Biochemist: The binder here is a small 65-residue protein that covers two neighbouring features of its target: the exposed edge of a β-strand, and the greasy face of the helix that follows it. The target is a DUF3768 domain-containing protein from Alphaproteobacteria, possibly one domain of a longer chain.
Target: MSGRDENTRACNIQAENRAAQIAALNDAFRAGASSGTFAITQGVIALGRGAVVQIMERVQSFTAFYTDNDPYGERDFGAFEWLGQLIYWKIDYYDRQMWQGSPDPADPAVTTRVLTIMLASEY
Starting binder, our first reference: MELKFDITPNGIIIEGTFDEALENIAFLLEEYERVKEELKREGKWEPSFTPEALLRDVAEAVRAR

This is the structural model for those sequences.
């Protein structure tokens, strides 16, 4: 292996480590281990209270991450069907004031996580 | 339990842990559906009512308790 190949491998490992840090924070947030913001769209609310509860539980327990739907390994997006409806959920990273994107999503001290649950048609 | 709801035209926004959000949204929506059904039984429900407005009223009542 050349020195350039070793530098490329080291950069890839650093990127994978950062994505793993972000993914662990996203998992902790969905698992209820940390606080953040939740946005439930009107389309999801319209399905009714029982549906909203079950959809949120499916988001909390979601594990269906694969390379084709989570190529950067952050575990920040998922999709599933609920009674024929395609549901999307997504975590976005904002600064603590919610003015703009987080300066460092791997640092919870400077990040507010927002989890949005929506119909695919609302994406 | 300290509840921070924001009722918007696009949905419900709430702060907390996932478990707190789930519990509080479920409670809010149960109260919303109860109030909506009561208004229908009393003949006070109008087709022009926006769900957002009723959700706001219910959210305020829940916070006061």
């Amino acid at each position: 292996m050349s020195g350039r190949d070793e530098n490329t491998r080291a950069c890839n490992i650093q990127a994978e480590n950062r994505a793993a840090q972000i993914a662990a924070l996203n998992d902790a947030f969905r698992a209820g281990a940390s606080s953040g913001t939740f946005a439930i769209t009107q389309g999801v609310i319209a399905l009714g209270r029982g549906a909203v509860v079950q959809i949120m539980e499916r988001v909390q327990s979601f594990t269906a991450f694969y390379t084709d739907n989570d190529p950067y390994g952050e575990r920040d997006f998922g999709a599933f069907e609920w009674l024929g409806q395609l549901i999307y959920w997504k975590i976005d990273y904002y600064d603590r004031q919610m003015w703009q994107g987080s300066p460092d999503p791997a640092d919870p001290a400077v990040t507010t996580r927002v989890l949005t649950i929506m119909l695919a048609s609302e994406y | 339990m300290e509840l921070k709801f924001d009722i918007t035209p696009n949905g419900i926004i709430i702060e907390g842990t996932f478990d707190e959000a789930l519990e509080n949204i479920a409670f809010l929506l149960e109260e919303y559906e109860r109030v909506k059904e009561e208004l229908k039984r009393e003949g006070k429900w109008e087709p022009s009512f926006t769900p957002e407005a009723l959700l706001r009223d219910v959210a305020e009542a829940v916070r006061a308790r």
How does the reference sit on that surface?

Structural biologist: The binder's second strand runs along the target's strand, with backbone hydrogen bonds from Ile12 to the target's Ile40, Ile14 to Phe38 and Gly16 to Gly36. The binder's first helix lies over the target's helix, placing Phe18, Leu22, Ile25 and Leu29 near Met56, Val52 and Arg49. All of this, shapes and effects alike, comes from models; none of it has been tested at the bench.

Biochemist: Take a double mutant first: Gly11Ile and Phe18Glu. Gly11, on the strand, only brushes the target's Ile40 to Gln42 and Ile45. Phe18, at the start of the first helix, lies against Arg30, Phe38, Met56, Val59 and Gln60.

Structural biologist: The pair is predicted to be strongly deleterious, so the reference stands. Ile11 gains contact with Ala39 and Thr41, but Glu18 keeps only Phe38 and Gln60. A charge in a largely greasy pocket is a plausible cause, though the pair can't tell us which mutation does the harm.

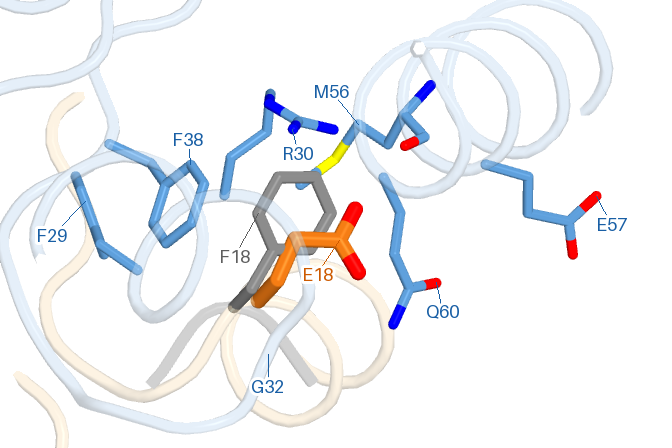
Phe18Glu beside the target's Phe38, Met56 and Gln60, with the old side chain gray, the new one orange and the target's residues blue. Each close-up shows one of several predicted models, with close polar atoms joined by dashes; a bond that most other predictions lack is treated as absent in the text.

Biochemist: What if Phe18 shrinks instead? The mutant is Phe18Ala with Glu33Gln; Glu33, further along the same helix, has no steady target contact.

Structural biologist: That is predicted to be neutral, and the reference is unchanged. Ala18 still touches Phe38 and Gln60, and Leu22 picks up Glu57. Losing the ring costs little here, perhaps because the small side chain is still nonpolar.

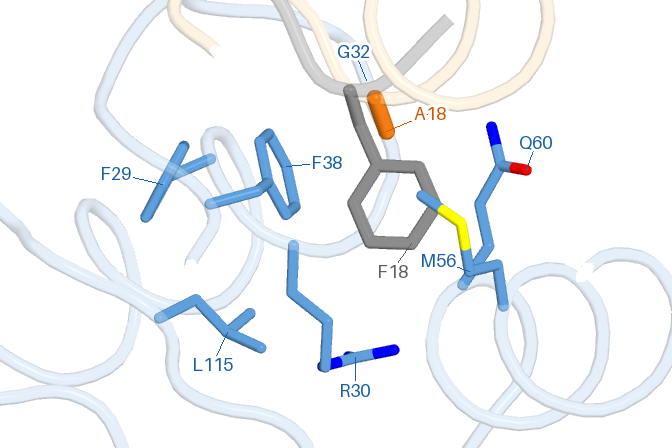
Phe18Ala, drawn with the target's Arg30, Phe38, Met56 and Gln60.

Biochemist: Next, Glu15Asp on the strand. Glu15 makes only light contact with the target's Gly36 and Thr37.

Structural biologist: It neither gains nor loses in silico, and isn't carried forward. Asp15 forms a hydrogen bond to Thr37, yet the prediction hardly moves. One polar contact at this edge seems to add little.

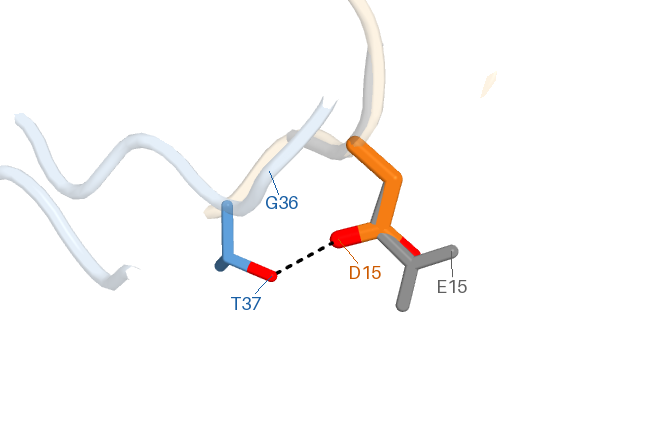
Glu15Asp next to the target's Gly36 and Thr37.

Biochemist: Back to the helix, with Phe18Tyr and Leu22Gly together. Phe18 has the contacts we listed, and Leu22 rests on Met56.

Structural biologist: The double mutant comes out level with the reference, which we keep. Tyr18 holds all of Phe18's contacts and adds hydrogen bonds to the backbone of Met56 and Gln60, while Gly22 nearly loses Met56. The gain and the loss may offset each other, but the two mutations were not separated.

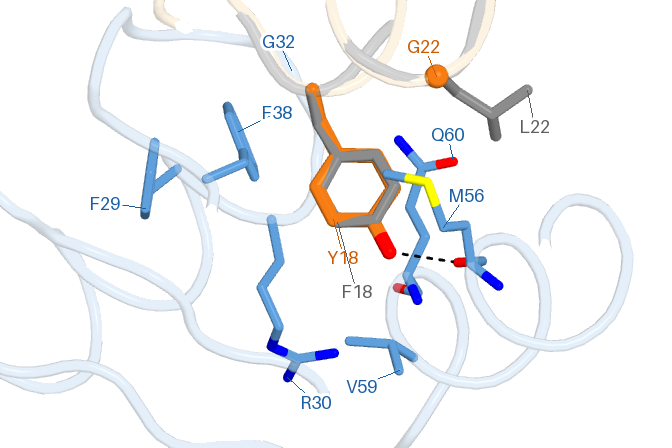
Phe18Tyr and Leu22Gly, with the target's Phe38, Met56, Val59 and Gln60.

Biochemist: Now Thr17Ser, in the loop just before the helix, where Thr17 touches the target's Gly32.

Structural biologist: Predicted neutral, so the reference stays. Ser17 makes only glancing contact with Gly32, Ser34, Ser35 and Phe38. Serine lacks threonine's methyl group, which probably explains the looser fit.

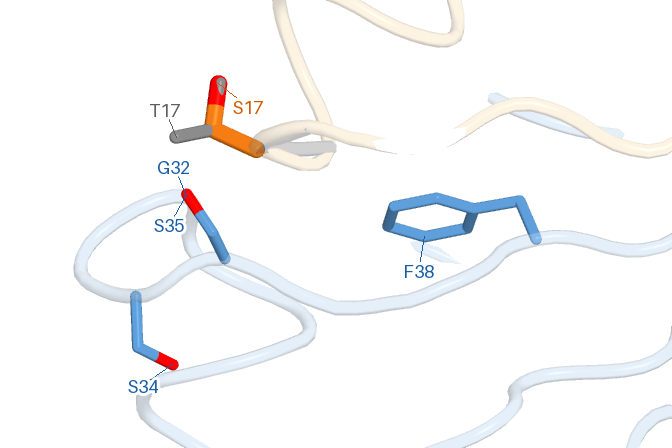
Thr17Ser near the target's Gly32, Ser34, Ser35 and Phe38.

Biochemist: Then Ile14Val with Glu33Val. Ile14 is tied to the target's Phe38 through its backbone, and Glu33 still has no steady partner.

Structural biologist: No real change is expected, and neither mutation is kept. The backbone pairing with Phe38 survives, and Val33 finds no target contact either. The pairing belongs to the backbone, so trimming the side chain likely matters little.

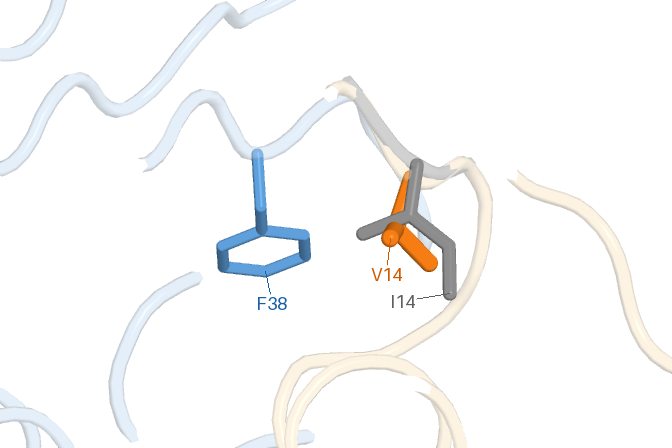
Ile14Val beside the target's Phe38.

Biochemist: And a much bulkier side chain at the same place, Ile14Trp?

Structural biologist: Again the prediction is about even, and Ile14 remains in the reference. Trp14 keeps the backbone hydrogen bonds with Phe38, and Phe18 now reaches Leu115. The strand pairing appears to tolerate a large aromatic ring as well as a small aliphatic group.

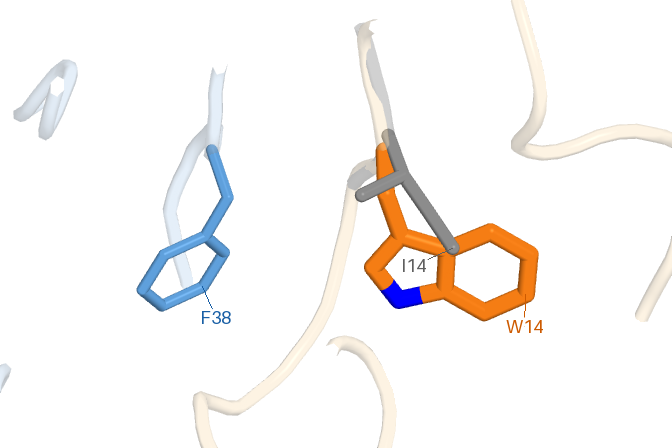
Ile14Trp beside the target's Phe38.

Biochemist: The next mutant joins Glu30Arg and Pro51Tyr. Glu30, on the first helix, lies against the target's Arg49. Pro51, on the second helix, has no steady contact.

Structural biologist: This one is predicted to be neutral, leaving the reference as it was. Arg30 mostly lets go of Arg49, as two positive charges would, while Glu33 forms a salt bridge with Arg49 in its place. Tyr51 reaches Gln42, without a visible net benefit for the pair.

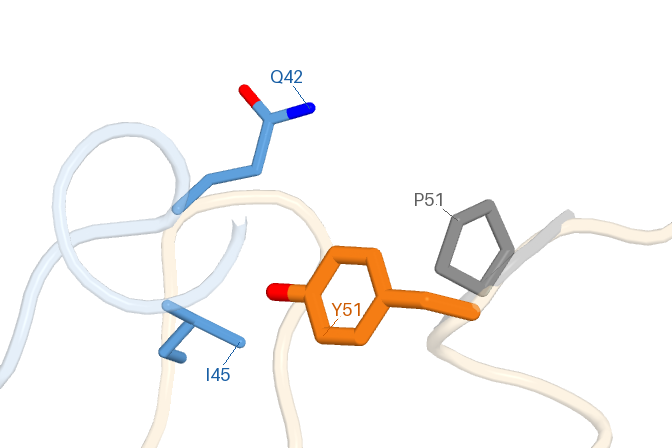
Pro51Tyr with the target's Gln42 and Ile45.

Biochemist: Consider Ile12Val with Thr17Asn. Ile12 pairs with Ile40 through its backbone and touches Ile45; Thr17 touches Gly32.

Structural biologist: Performance in silico is essentially equal, so the reference holds. Val12 and Asn17 keep the contacts of the residues they replace, though Ile25 loses Ile40. Valine is nonpolar like isoleucine, which fits the small effect.

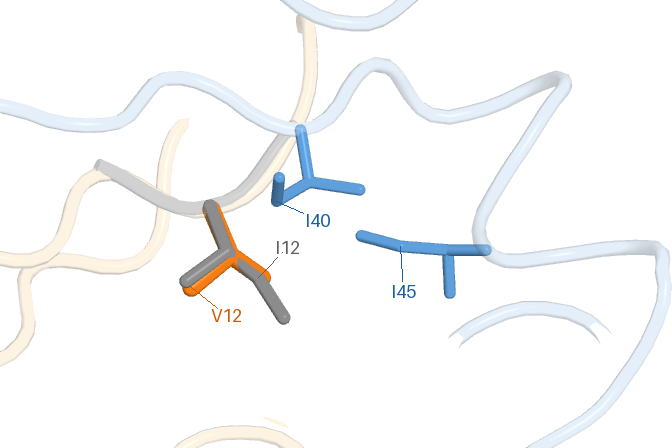
Ile12Val with the target's Ile40 and Ile45.

Biochemist: Glu33 again, this time alone and greasy: Glu33Met. The glutamate has no steady target contact.

Structural biologist: Its effect is predicted to be neutral, and it is not adopted. Met33 finds no steady contact either, though Leu22 gains Val53. A nonpolar side chain can't contribute much where it has nothing to press against.

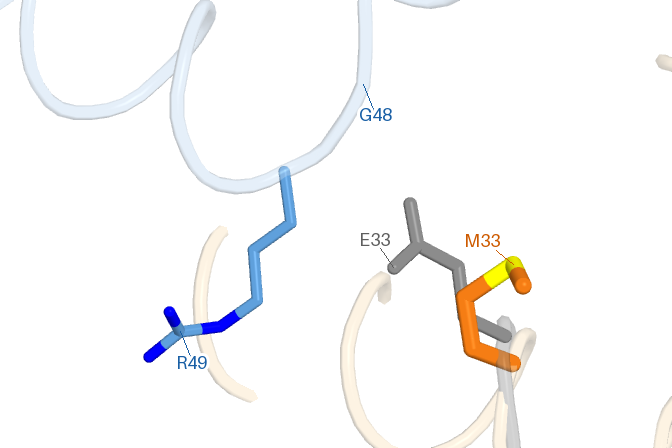
Glu33Met near the target's Gly48 and Arg49.

Biochemist: At position 15, try Glu15Thr, which removes the charge lying loosely by Gly36 and Thr37.

Structural biologist: The mutant matches the reference in the prediction and doesn't replace it. Thr15 touches the same two residues just as lightly, and Glu33 now meets Arg49. The charge at position 15 seems to do little for binding in the model.

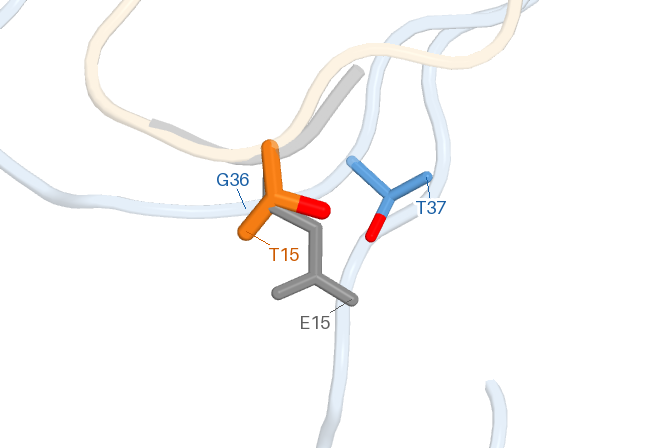
Glu15Thr next to the target's Gly36 and Thr37.

Biochemist: Glu33Gln came up earlier beside Phe18Ala. What does it do by itself, given that Glu33 has no steady contact to lose?

Structural biologist: By itself it is also predicted to be neutral, and the reference remains. Gln33 makes no steady contact. That suggests Phe18Ala, too, had little effect in the earlier pair.

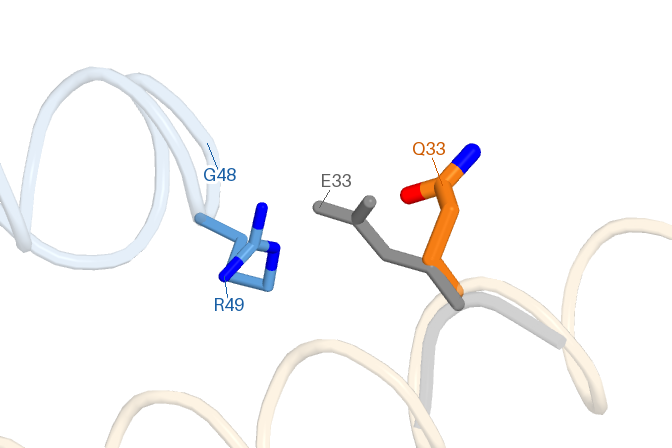
Glu33Gln near the target's Gly48 and Arg49.

Biochemist: Now Pro51Arg alone, on the second helix, where the proline touches nothing steadily.

Structural biologist: It is predicted to be beneficial, by a clear margin, and becomes the new reference. Arg51 lies against Ile45 and Ala46, and Phe18 gains Leu115. The long side chain probably helps by reaching the target, although Tyr51 also made a contact, in a pair that gained nothing.

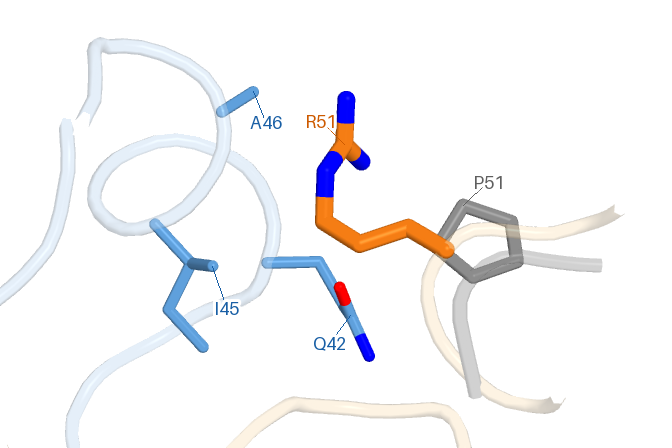
Pro51Arg with the target's Gln42, Ile45 and Ala46.

Biochemist: On that Arg51 background, combine Leu22Met and Ala26Pro. Leu22 touches Met56, and Ala26 has a backbone hydrogen bond to Arg49.

Structural biologist: The double mutant outperforms the reference in silico by a wide margin, so both mutations are carried forward. Met22 touches Glu57 as well as Met56; Ile25 gains Val52 and Val53, and Leu29 gains Ile45. Against that, Pro26 barely meets Arg49, Thr8 loses a backbone hydrogen bond to Gln42, Ile25 loses Ile40 and Glu30 loses Arg49. More nonpolar contact along the helix may be the reason, but the share of each mutation is unknown.

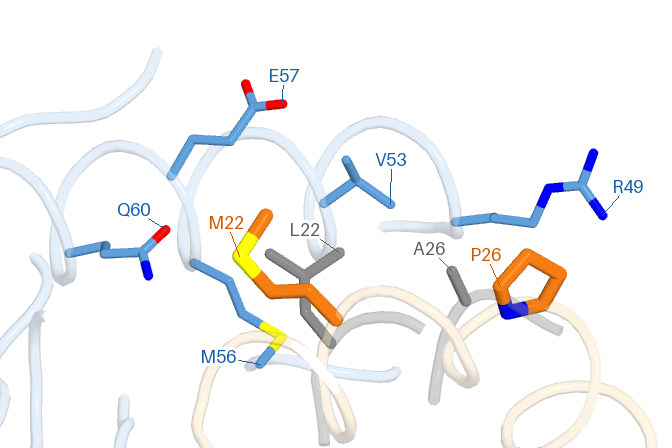
Leu22Met and Ala26Pro, with the target's Arg49, Val53, Met56 and Glu57.

Biochemist: With Met22, Pro26 and Arg51 in place, test Gly11Pro plus Ala21Val. Gly11 still only grazes the strand, and Ala21 touches Phe38.

Structural biologist: This pair is expected to hurt badly, and the reference is kept. Pro11 grazes Ala39 to Thr41, and Val21 even adds Met56, but Arg51 loses Lys90 and Met118. Those shifts don't fully explain so large a drop, and the pair leaves the culprit open.

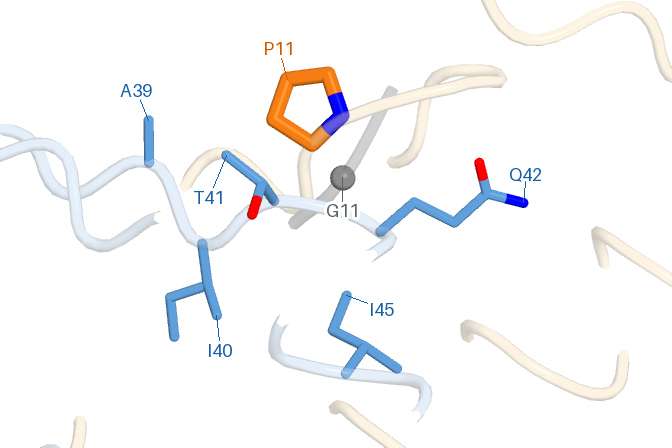
Gly11Pro beside the target's Ala39, Ile40, Thr41 and Gln42.

Biochemist: Next, Glu15His and Leu29Glu. Glu15 makes light contact with Gly36 and Thr37, while Leu29 lies against Ile45, Arg49 and Val52.

Structural biologist: Together they are predicted to be neutral, so neither is adopted. His15 touches Thr37 and hydrogen-bonds to it. Glu29 gives up Ile45 and Val52 but forms a salt bridge with Arg49, and that attraction of opposite charges may make up for the lost greasy contact.

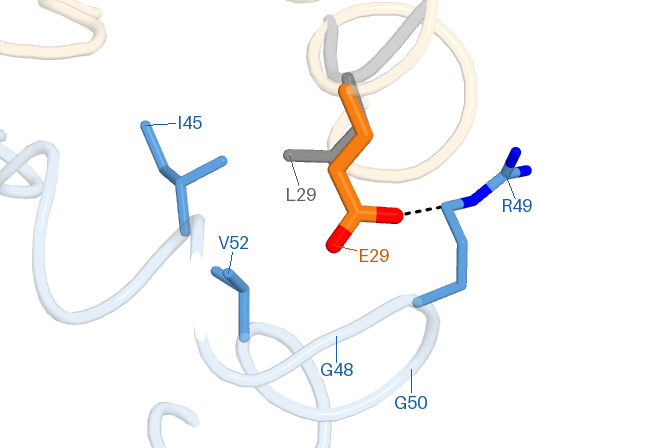
Leu29Glu with the target's Ile45, Arg49 and Val52.

Biochemist: And Phe18Leu with Tyr32Arg? Phe18 now touches Leu115 besides its original partners, and Tyr32 touches Ile45.

Structural biologist: The prediction puts this mutant level with the reference, which doesn't change. Leu18 keeps just Phe38 and Gln60. Arg32 holds on to Ile45 and adds a hydrogen bond to Gln42, which might balance the smaller contact at position 18.

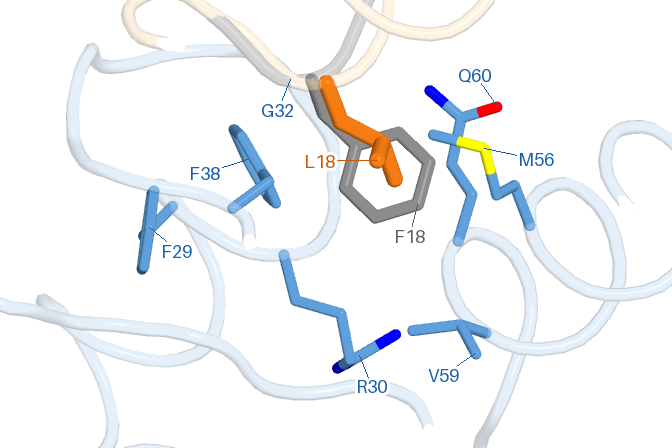
Phe18Leu with the target's Phe38, Met56, Val59 and Gln60.

Biochemist: Which binder does that leave us with?

Structural biologist: The one carrying Leu22Met, Ala26Pro and Pro51Arg, predicted to be far better than the starting binder.
Final binder: MELKFDITPNGIIIEGTFDEAMENIPFLLEEYERVKEELKREGKWEPSFTREALLRDVAEAVRAR

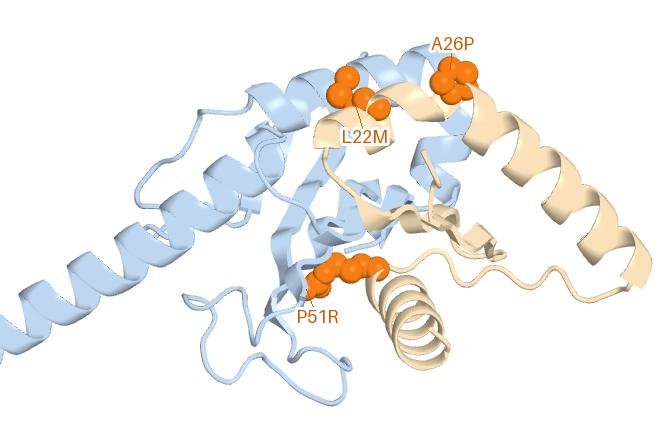
The whole final complex, target pale blue and binder pale orange, with the side chains that differ from the start as orange spheres.

Biochemist: So what does this target want from a binder?

Structural biologist: The predictions favor a strand that pairs by backbone with Gly36, Phe38 and Ile40. Positions 12 and 14 accept other nonpolar side chains. Gly11 is best left alone: both mutants that replaced it fell far behind, though each carried a second mutation.

On the first helix, positions 22, 25 and 29 should offer mostly nonpolar side chains to Val52, Val53 and Met56. Met22 with Pro26 is favored as a pair. Position 18 tolerates alanine, leucine or tyrosine, at least in the pairs tried; glutamate there is suspect but unproven. Near Arg49, a negative charge is reasonable and a positive one has little to offer. Position 33 is nearly free.

On the second helix, arginine at 51 is the clearest single preference. In the final model it forms a salt bridge with Asp92 and pairs by backbone with Glu122, despite Lys90's like charge nearby. Further along, Leu54, Leu55, Val58 and Val62 cover Ala39, Ile40, Tyr94, Met98 and Val114. Those positions were never varied, so keeping them nonpolar is a sensible inference from the contacts, not a tested preference.